Editing a nanobody against flagellar protein FliT

The target is flagellar protein FliT from Natronospirillum, possibly just one domain of it.

Target sequence: MALENQFDRIQALTAAMQEKIVSEPDRVPQIWEERQQILEDLLSESRLSALSTQDLNWLRDAVEQLQQEDQRFLDSLNASQKEIIAVLRKQQGDAKAINAYQKQQDS

Starting nanobody, numbered sequentially rather than by an antibody scheme: QVQLQESGGGLVQPGGSLRLSCAASGTTSLGIISGWYRQAPGKERELVASILYGGTARYAESVEGRFTISRDNVKNTLYLQMNSLKPEDTAMYYCRDNSSNSWGQGTQVTVSS

Predicted structure:
């Protein structure tokens, strides 16, 4: 499956999570978990090792943009949503993993 | 409702060039991921090139070095510069942006001598 298709699904889940935090906040951890599984698959060693340099650069920048959007979302939440904030913050570490993989390939 | 309008297709000889444009309406900005796709007769729709809001692009192997994707985030317009066209590039070309849930009508590119 093309990287764009998987990232479209990630963005659809992100939009659903942002809507559900207002209407059905108890659903948000389940949506988050699904998004996490897609990201973990994309960022697995087997998937990363199969990507060209242009694909790795694209994926890194896409993940970084997702993290910037997530940070803006987290900043908009109030203290009563601390558990959800913690789940989303774990997500934001994925761009650092791809950067470490690229540094390993460069050395 | 975001609407995408492709233009710039046509009939061209092998080795020629075309520049495709995609204008977005119904939005103040394009989304994070934009791209050009194509569908040849009897084939599935395939990614040609994609570009992120920040400008990072990637290309299908078959077009790398010949095609250049770009986006103008102020005008909400996506472009595909196609150089050194081959008969294998003959297809209907579609733009896509992740702010839209639908495809446009596309623009036909025909490369024939």
């Amino acid at each position: 499956m093309a990287l764009e298709n998987q990232f479209d699904r990630i963005q659809a889940l992100t939009a659903a999570m942002q809507e559900k935090i207002v209407s059905e906040p108890d659903r948000v951890p389940q949506i988050w978990e699904e998004r996490q599984q897609i990201l973990e698959d994309l960022l697995s060693e087997s998937r990363l090792s199969a990507l060209s340099t242009q694909d790795l650069n694209w994926l890194r920048d896409a993940v970084e943009q997702l993290q910037q959007e997530d940070q803006r979302f987290l900043d908009s939440l109030n203290a009563s949503q601390k558990e959800i904030i913690a789940v989303l913050r774990k997500q934001q570490g994925d761009a650092k993993a791809i950067n470490a993989y690229q540094k390993q390939q460069d050395s | 409702q975001v609407q995408l309008q492709e233009s710039g297709g046509g009939l061209v000889q092998p080795g020629g060039s075309l520049r495709l444009s995609c204008a977005a309406s119904g939005t103040t900005s394009l989304g994070i991921i934009s791209g050009w796709y194509r569908q040849a007769p009897g084939k599935e729709r395939e990614l040609v090139a994609s570009i992120l809001y920040g400008g990072t692009a990637r290309y299908a192997e078959s077009v790398e070095g010949r095609f250049t994707i770009s986006r103008d985030n102020v005008k909400n317009t996506l472009y595909l510069q196609m150089n050194s066209l081959k008969p294998e590039d003959t297809a209907m070309y579609y733009c896509r942006d992740n702010s839209s849930n639908s495809w446009g009508q596309g623009t036909q590119v025909t490369v024939s001598s």

All structures and changes in binding described here are computed predictions, and none has been checked by measurement.

1. Problem: With the starting nanobody as the template, what does Ser50→Tyr + Tyr59→His do? In the binder's CDR2 loop, Ser50 hydrogen-bonds to the target's Glu4 and Trp58, and Tyr59 makes a backbone hydrogen bond with target Gln54. Solution: The candidate is far less likely to bind, by the model, which cannot place it reliably. A tyrosine ring may not fit where serine sat, though either edit could be responsible.

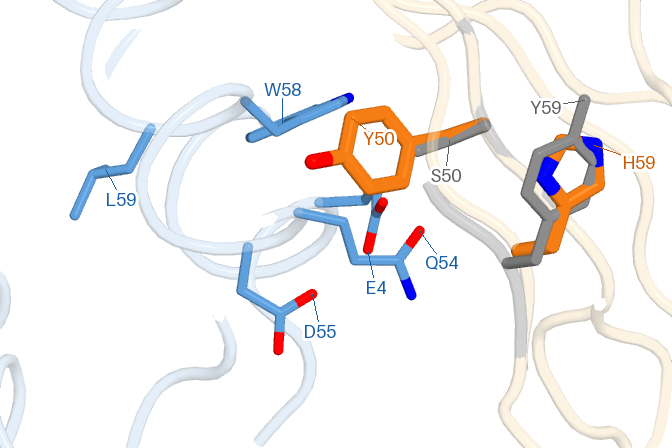
Ser50→Tyr + Tyr59→His overlaid on the template's pose, with old side chains gray, new ones orange, and target residues including Glu4, Gln54 and Trp58 blue. Each close-up shows one of several predicted models, with close polar atoms joined by dashes; the text follows the consensus of the predictions, so the two can differ.

2. Problem: What if the pair is Ser50→Tyr + Thr56→Lys? Ser50 links target Glu4 and Trp58, while Thr56, also in CDR2, rests against Trp58 and hydrogen-bonds to Asp61. Solution: The calculation strongly disfavors it and finds no dependable binding mode. Lysine could in principle pair with Asp61, but both edits put long side chains where short hydroxyl-bearing ones seem to fit.

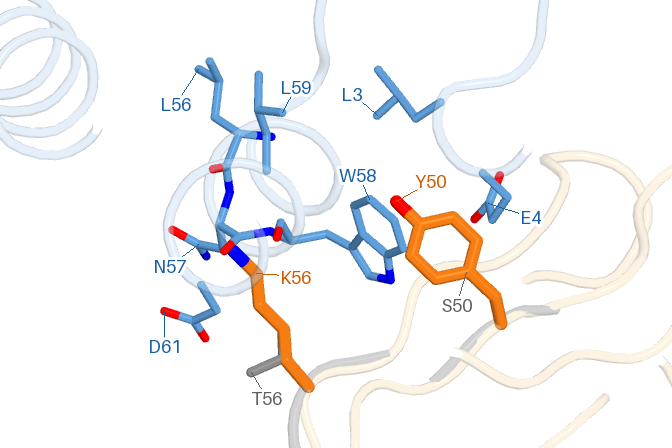
Ser50→Tyr + Thr56→Lys overlaid on the template's pose, near target Glu4, Trp58 and Asp61.

3. Problem: How does Ile32→Asn + Arg58→Ile fare? Ile32 in CDR1 lies against target Gln65 and Glu69. The binder's Arg58, in CDR2, forms salt bridges with target Glu4 and Asp55 and touches Leu3, Gln54 and Trp58. Solution: A large drop in affinity is expected, and the docking becomes uncertain. Isoleucine cannot make salt bridges, a plausible cause, although Asn32 may contribute.

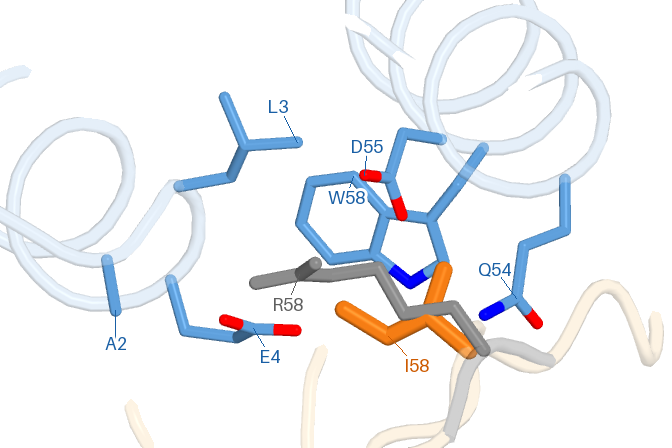
Arg58→Ile overlaid on the template's pose, near target Glu4, Asp55 and Trp58.

4. Problem: What comes of Arg58→Tyr + Tyr59→Gly? These binder neighbors both contact target Gln54, and Arg58 also pairs with Glu4 and Asp55. Solution: The change is computed to be very unfavorable, with no trustworthy complex. Tyrosine offers bulk without positive charge, and glycine may loosen the backbone that bonded to Gln54.

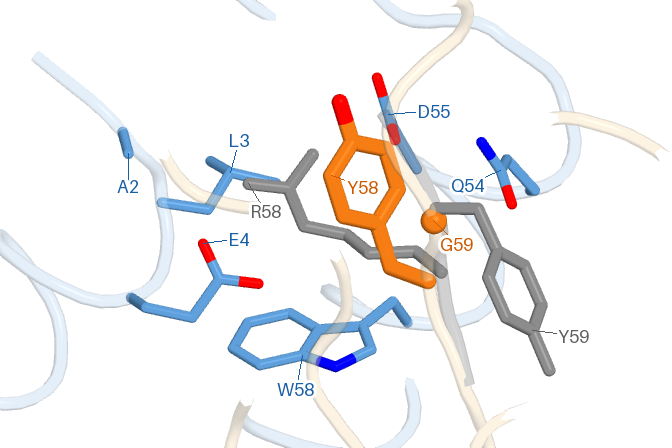
Arg58→Tyr + Tyr59→Gly overlaid on the template's pose, near target Glu4, Gln54 and Asp55.

5. Problem: What about Ser50→Asp + Thr56→Val? The binder's serine hydrogen-bonds to target Glu4 and Trp58, and its threonine to Asp61. Solution: By the model, binding becomes much less likely, and no clear pose emerges. Size alone is a poor explanation here: aspartate would bring negative charge up to Glu4, and valine keeps threonine's shape but lacks its hydroxyl.

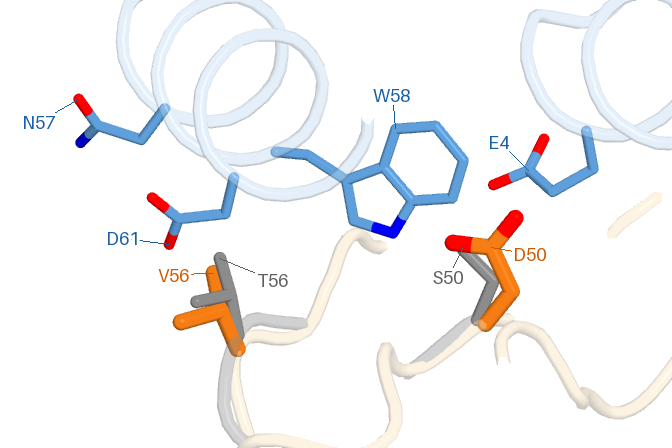
Ser50→Asp + Thr56→Val overlaid on the template's pose, near target Glu4, Trp58 and Asp61.

6. Problem: How does the template respond to Ile33→Val + Arg58→Ser? Ile33 in CDR1 sits against the target's aromatic Phe7 and Trp58, and Arg58 bridges Glu4 and Asp55. Solution: This candidate is heavily disfavored by the calculation, which leaves its position unresolved. Serine has neither arginine's reach nor its charge, and valine may cover the two rings less fully.

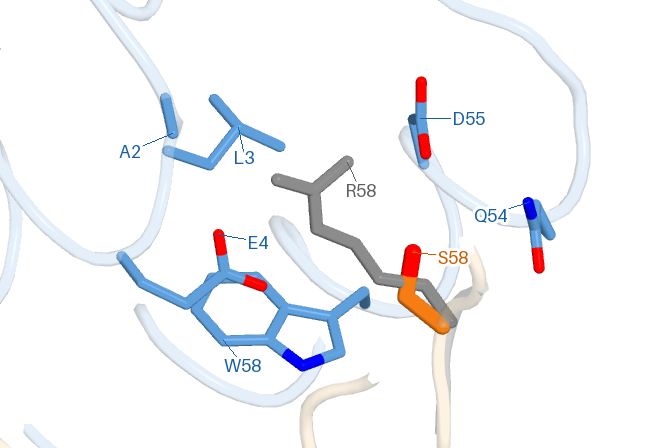
Arg58→Ser overlaid on the template's pose, near target Glu4, Asp55 and Trp58.

7. Problem: What is the effect of Ser34→Ala + Asn101→Asp? Neither Ser34 in CDR1 nor Asn101 in CDR3 keeps a lasting contact with the target. Solution: Predicted binding is essentially unchanged, and the template stays. The new residues also remain out of contact, which probably explains the indifference. Elsewhere, binder Asn98 gains a hydrogen bond to target Asp8, without evident benefit.

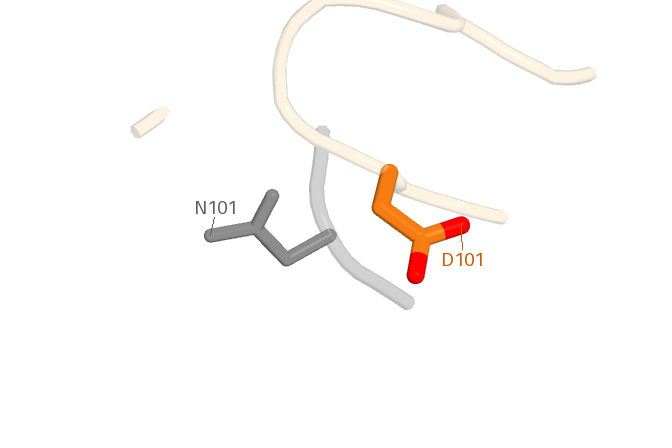
Asn101→Asp, with no target residue near enough to be drawn.

8. Problem: What happens with Ser50→Arg + Leu52→Lys? Ser50 bonds to target Glu4 and Trp58, and Leu52 in CDR2 nestles against Trp58, Asp61 and Ala62. Solution: The pair is expected to reduce affinity sharply, and the model settles on no arrangement. Positive charges might seem suited to this acidic surface, but arginine may crowd the serine site, and lysine gives up leucine's compact, nonpolar fit.

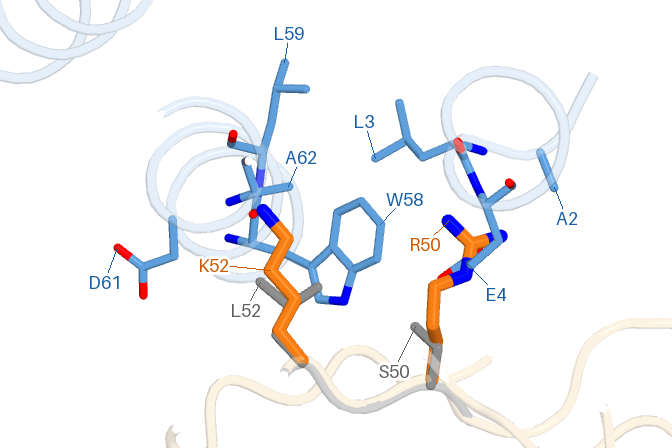
Ser50→Arg + Leu52→Lys overlaid on the template's pose, near target Glu4, Trp58, Asp61 and Ala62.

9. Problem: Where does Ile32→Leu + Ser99→Thr lead? Ile32 touches target Gln65 and Glu69, while Ser99 in CDR3 has no regular partner. Solution: The candidate is more likely to bind, by the model, and becomes the template with both edits. Leu32 keeps Gln65 and trades Glu69 for Gln11, while Thr99 makes no consistent contact. Leucine's different branching may suit this space better than isoleucine's, but the two edits are not tested apart.

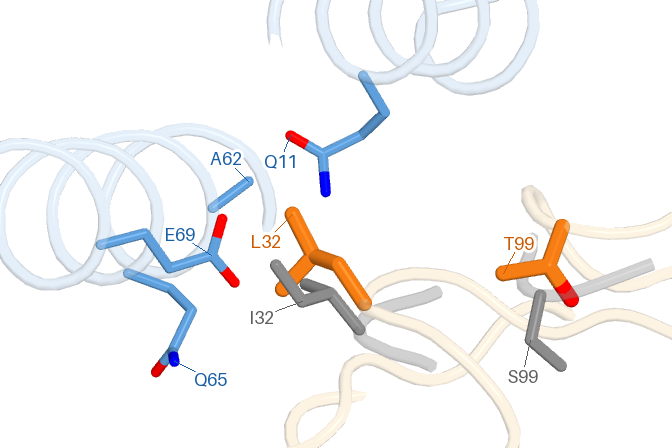
Ile32→Leu + Ser99→Thr, with target Gln11, Gln65 and Glu69.

10. Problem: On the new template, what does Leu52→Lys + Arg58→Thr do? Both binder residues lean on target Trp58, and Arg58 still pairs with Glu4 and Asp55. Solution: The calculation disfavors this by a wide margin and gives no credible pose. A lysine at 52 apparently cannot make up for the charge removed at 58, and may itself disturb the packing.

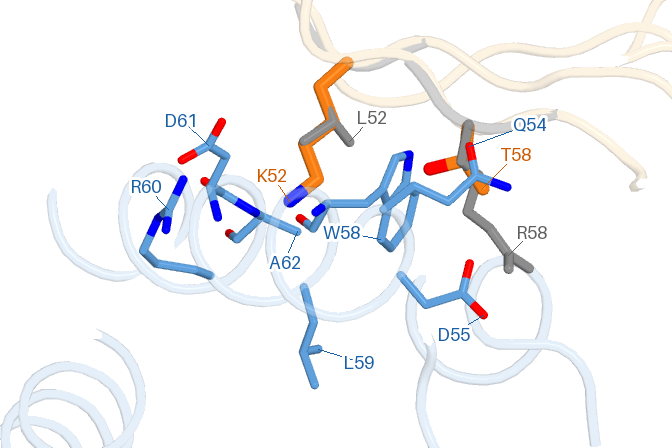
Leu52→Lys + Arg58→Thr overlaid on the template's pose, near target Asp55, Trp58 and Asp61.

11. Problem: How does Leu52→Phe + Thr56→Ser turn out? Both binder residues touch target Trp58 and Asp61, with Leu52 also reaching Ala62 and Thr56 hydrogen-bonding to Asp61. Solution: It is computed to be highly unfavorable, and the placement is unreliable. Phenylalanine may be too bulky against the helix, while serine keeps the hydroxyl but sheds a methyl group that may help packing.

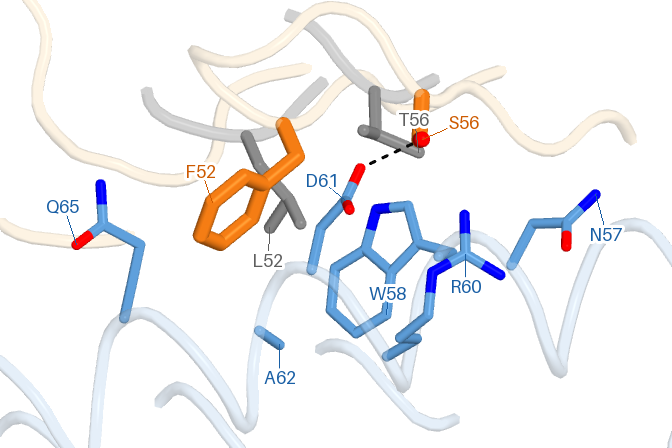
Leu52→Phe + Thr56→Ser, with target Trp58, Asp61 and Ala62.

12. Problem: What follows from Ile51→Lys + Arg96→Tyr? Ile51 in CDR2 only grazes target Trp58, and Arg96 in CDR3 forms a salt bridge with Asp8. Solution: Affinity is expected to fall steeply, with no convincing complex predicted. Tyrosine cannot replace the charge pair. Position 51 also usually points into a nanobody's core, where lysine could unsettle the loop.

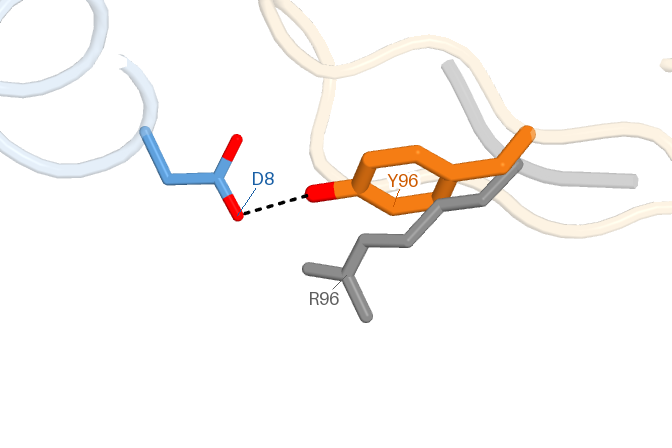
Arg96→Tyr, with target Asp8.

13. Problem: What does Ile33→Leu + Leu52→Val bring? Binder Ile33 contacts target Phe7 and Trp58, and Leu52 contacts Trp58, Asp61 and Ala62. Solution: The model rates binding as far less likely and cannot fix an orientation. Both residues stay hydrophobic, which suggests that exact shape matters around the target's tryptophan.

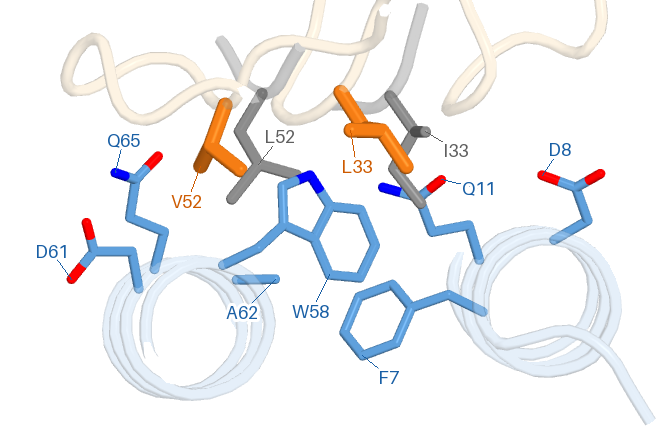
Ile33→Leu + Leu52→Val, with target Phe7, Trp58 and Ala62.

14. Problem: And Ile33→Met + Asn98→Thr? Ile33 meets the target's Phe7 and Trp58, whereas Asn98 in CDR3 just brushes Asp8 and Gln11. Solution: The candidate is strongly disfavored by the calculation, and its docking is left in doubt. Flexible methionine may fill the aromatic patch less snugly than isoleucine, though an effect of Thr98 cannot be excluded.

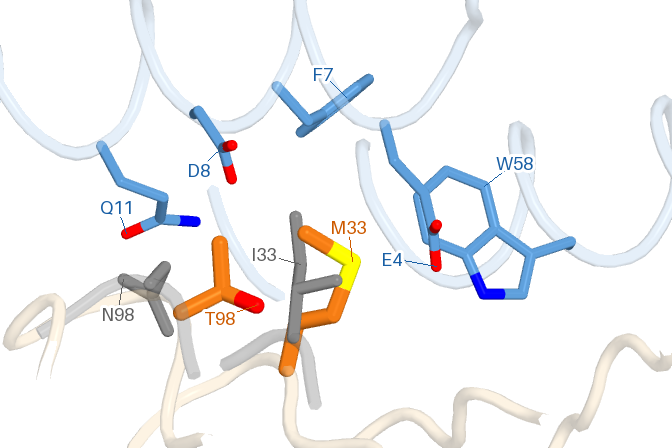
Ile33→Met + Asn98→Thr, with target Phe7, Asp8, Gln11 and Trp58.

15. Problem: What is the result of Ile33→Tyr + Leu52→Phe? The two original binder residues share target Trp58, with Ile33 also on Phe7 and Leu52 on Asp61 and Ala62. Solution: The edits are computed to be very unfavorable, yielding no well-defined pose. Aromatic rings can stack, but there is probably too little room here for two more.

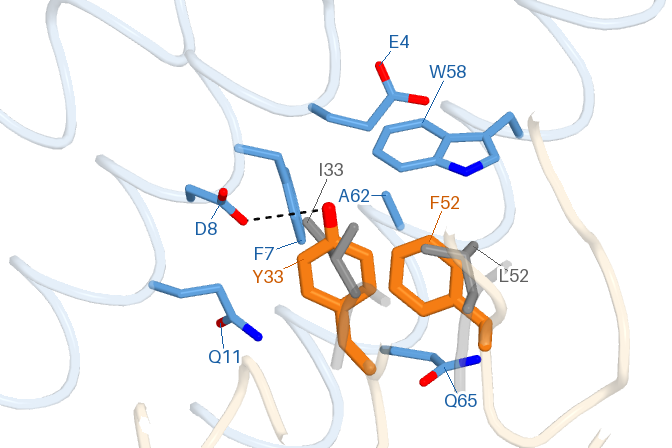
Ile33→Tyr + Leu52→Phe, with target Phe7, Trp58 and Ala62.

16. Problem: How does Leu52→Ile + Tyr59→Trp compare with the template? Binder Leu52 lies on target Trp58, Asp61 and Ala62, and Tyr59 has its backbone bond with Gln54. Solution: The pair is expected to reduce affinity, though less drastically, and is not kept. Ile52 retains all three partners, and Trp59 keeps the bond while also pressing against Gln54. Binder Arg58 adds packing with target Glu4, and Thr99 a hydrogen bond to Gln11. These contacts do not explain the decline, though isoleucine's branching may fit less comfortably.

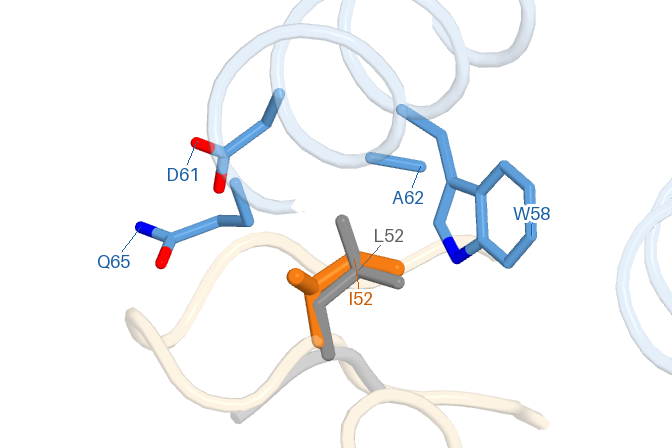
Leu52→Ile, with target Trp58, Asp61, Ala62 and Gln65.

17. Problem: What does Leu32→Gln + Tyr53→Arg do? Binder Leu32 rests against target Gln11 and Gln65, and Tyr53 in CDR2 makes only glancing contact with Gln65. Solution: The calculation favors this candidate, and both edits enter the template. Gln32 lies against Gln65 and Glu69 and hydrogen-bonds to both, while Arg53 makes a backbone hydrogen bond with Gln65. An amide with enough reach plausibly suits this polar patch better than a hydrocarbon, but neither edit can claim the gain alone.

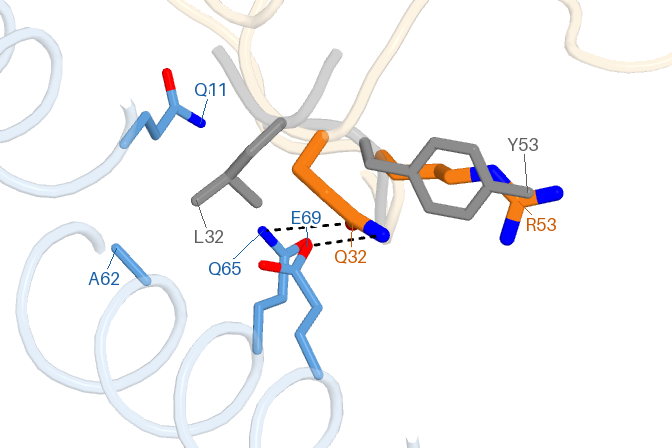
Leu32→Gln + Tyr53→Arg, with target Gln11, Gln65 and Glu69.

The best design is candidate 17, which differs from the start by Ile32→Gln + Tyr53→Arg + Ser99→Thr. It is far more likely to bind than the starting nanobody, by the model, although the predicted interface is only moderately certain. In this complex, binder Thr99 hydrogen-bonds to target Gln11, and Leu52 also reaches Gln65.

Final sequence: QVQLQESGGGLVQPGGSLRLSCAASGTTSLGQISGWYRQAPGKERELVASILRGGTARYAESVEGRFTISRDNVKNTLYLQMNSLKPEDTAMYYCRDNTSNSWGQGTQVTVSS

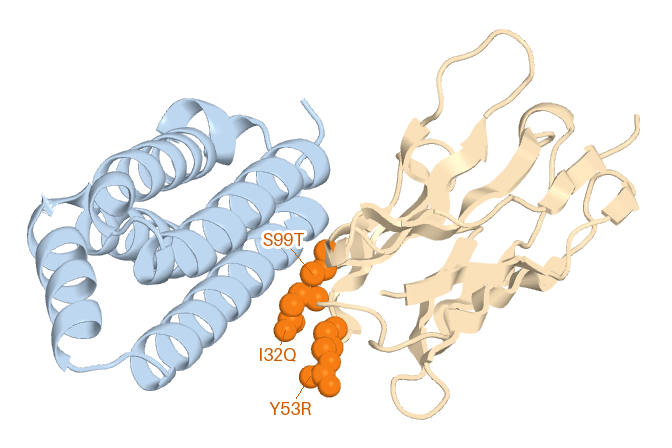
The whole final complex, with the target pale blue, the binder pale orange and side chains that differ from the start as orange spheres.

So what does FliT want from a binder? The predictions favor a close fit around its Trp58, with binder Ile33 and Leu52 supplying medium-sized aliphatic side chains and Ile33 also covering Phe7. For the target's acidic residues, they favor small hydroxyl-bearing Ser50 and Thr56 at Glu4 and Asp61, along with two arginines: Arg58 for Glu4 and Asp55, and Arg96 for Asp8. Binder Leu47 also packs against target Glu4, and Tyr59 holds a backbone bond with Gln54.

The predicted room for improvement lies at the polar edge formed by target Gln11, Gln65 and Glu69, where the binder ends up with Gln32, Arg53 and Thr99. The calculations argue against removing the charge at binder position 58 or 96, adding bulk or charge at 50 and 56, and reshaping 33 or 52, even conservatively. Since every candidate carries two edits, these preferences are inferred from pairs.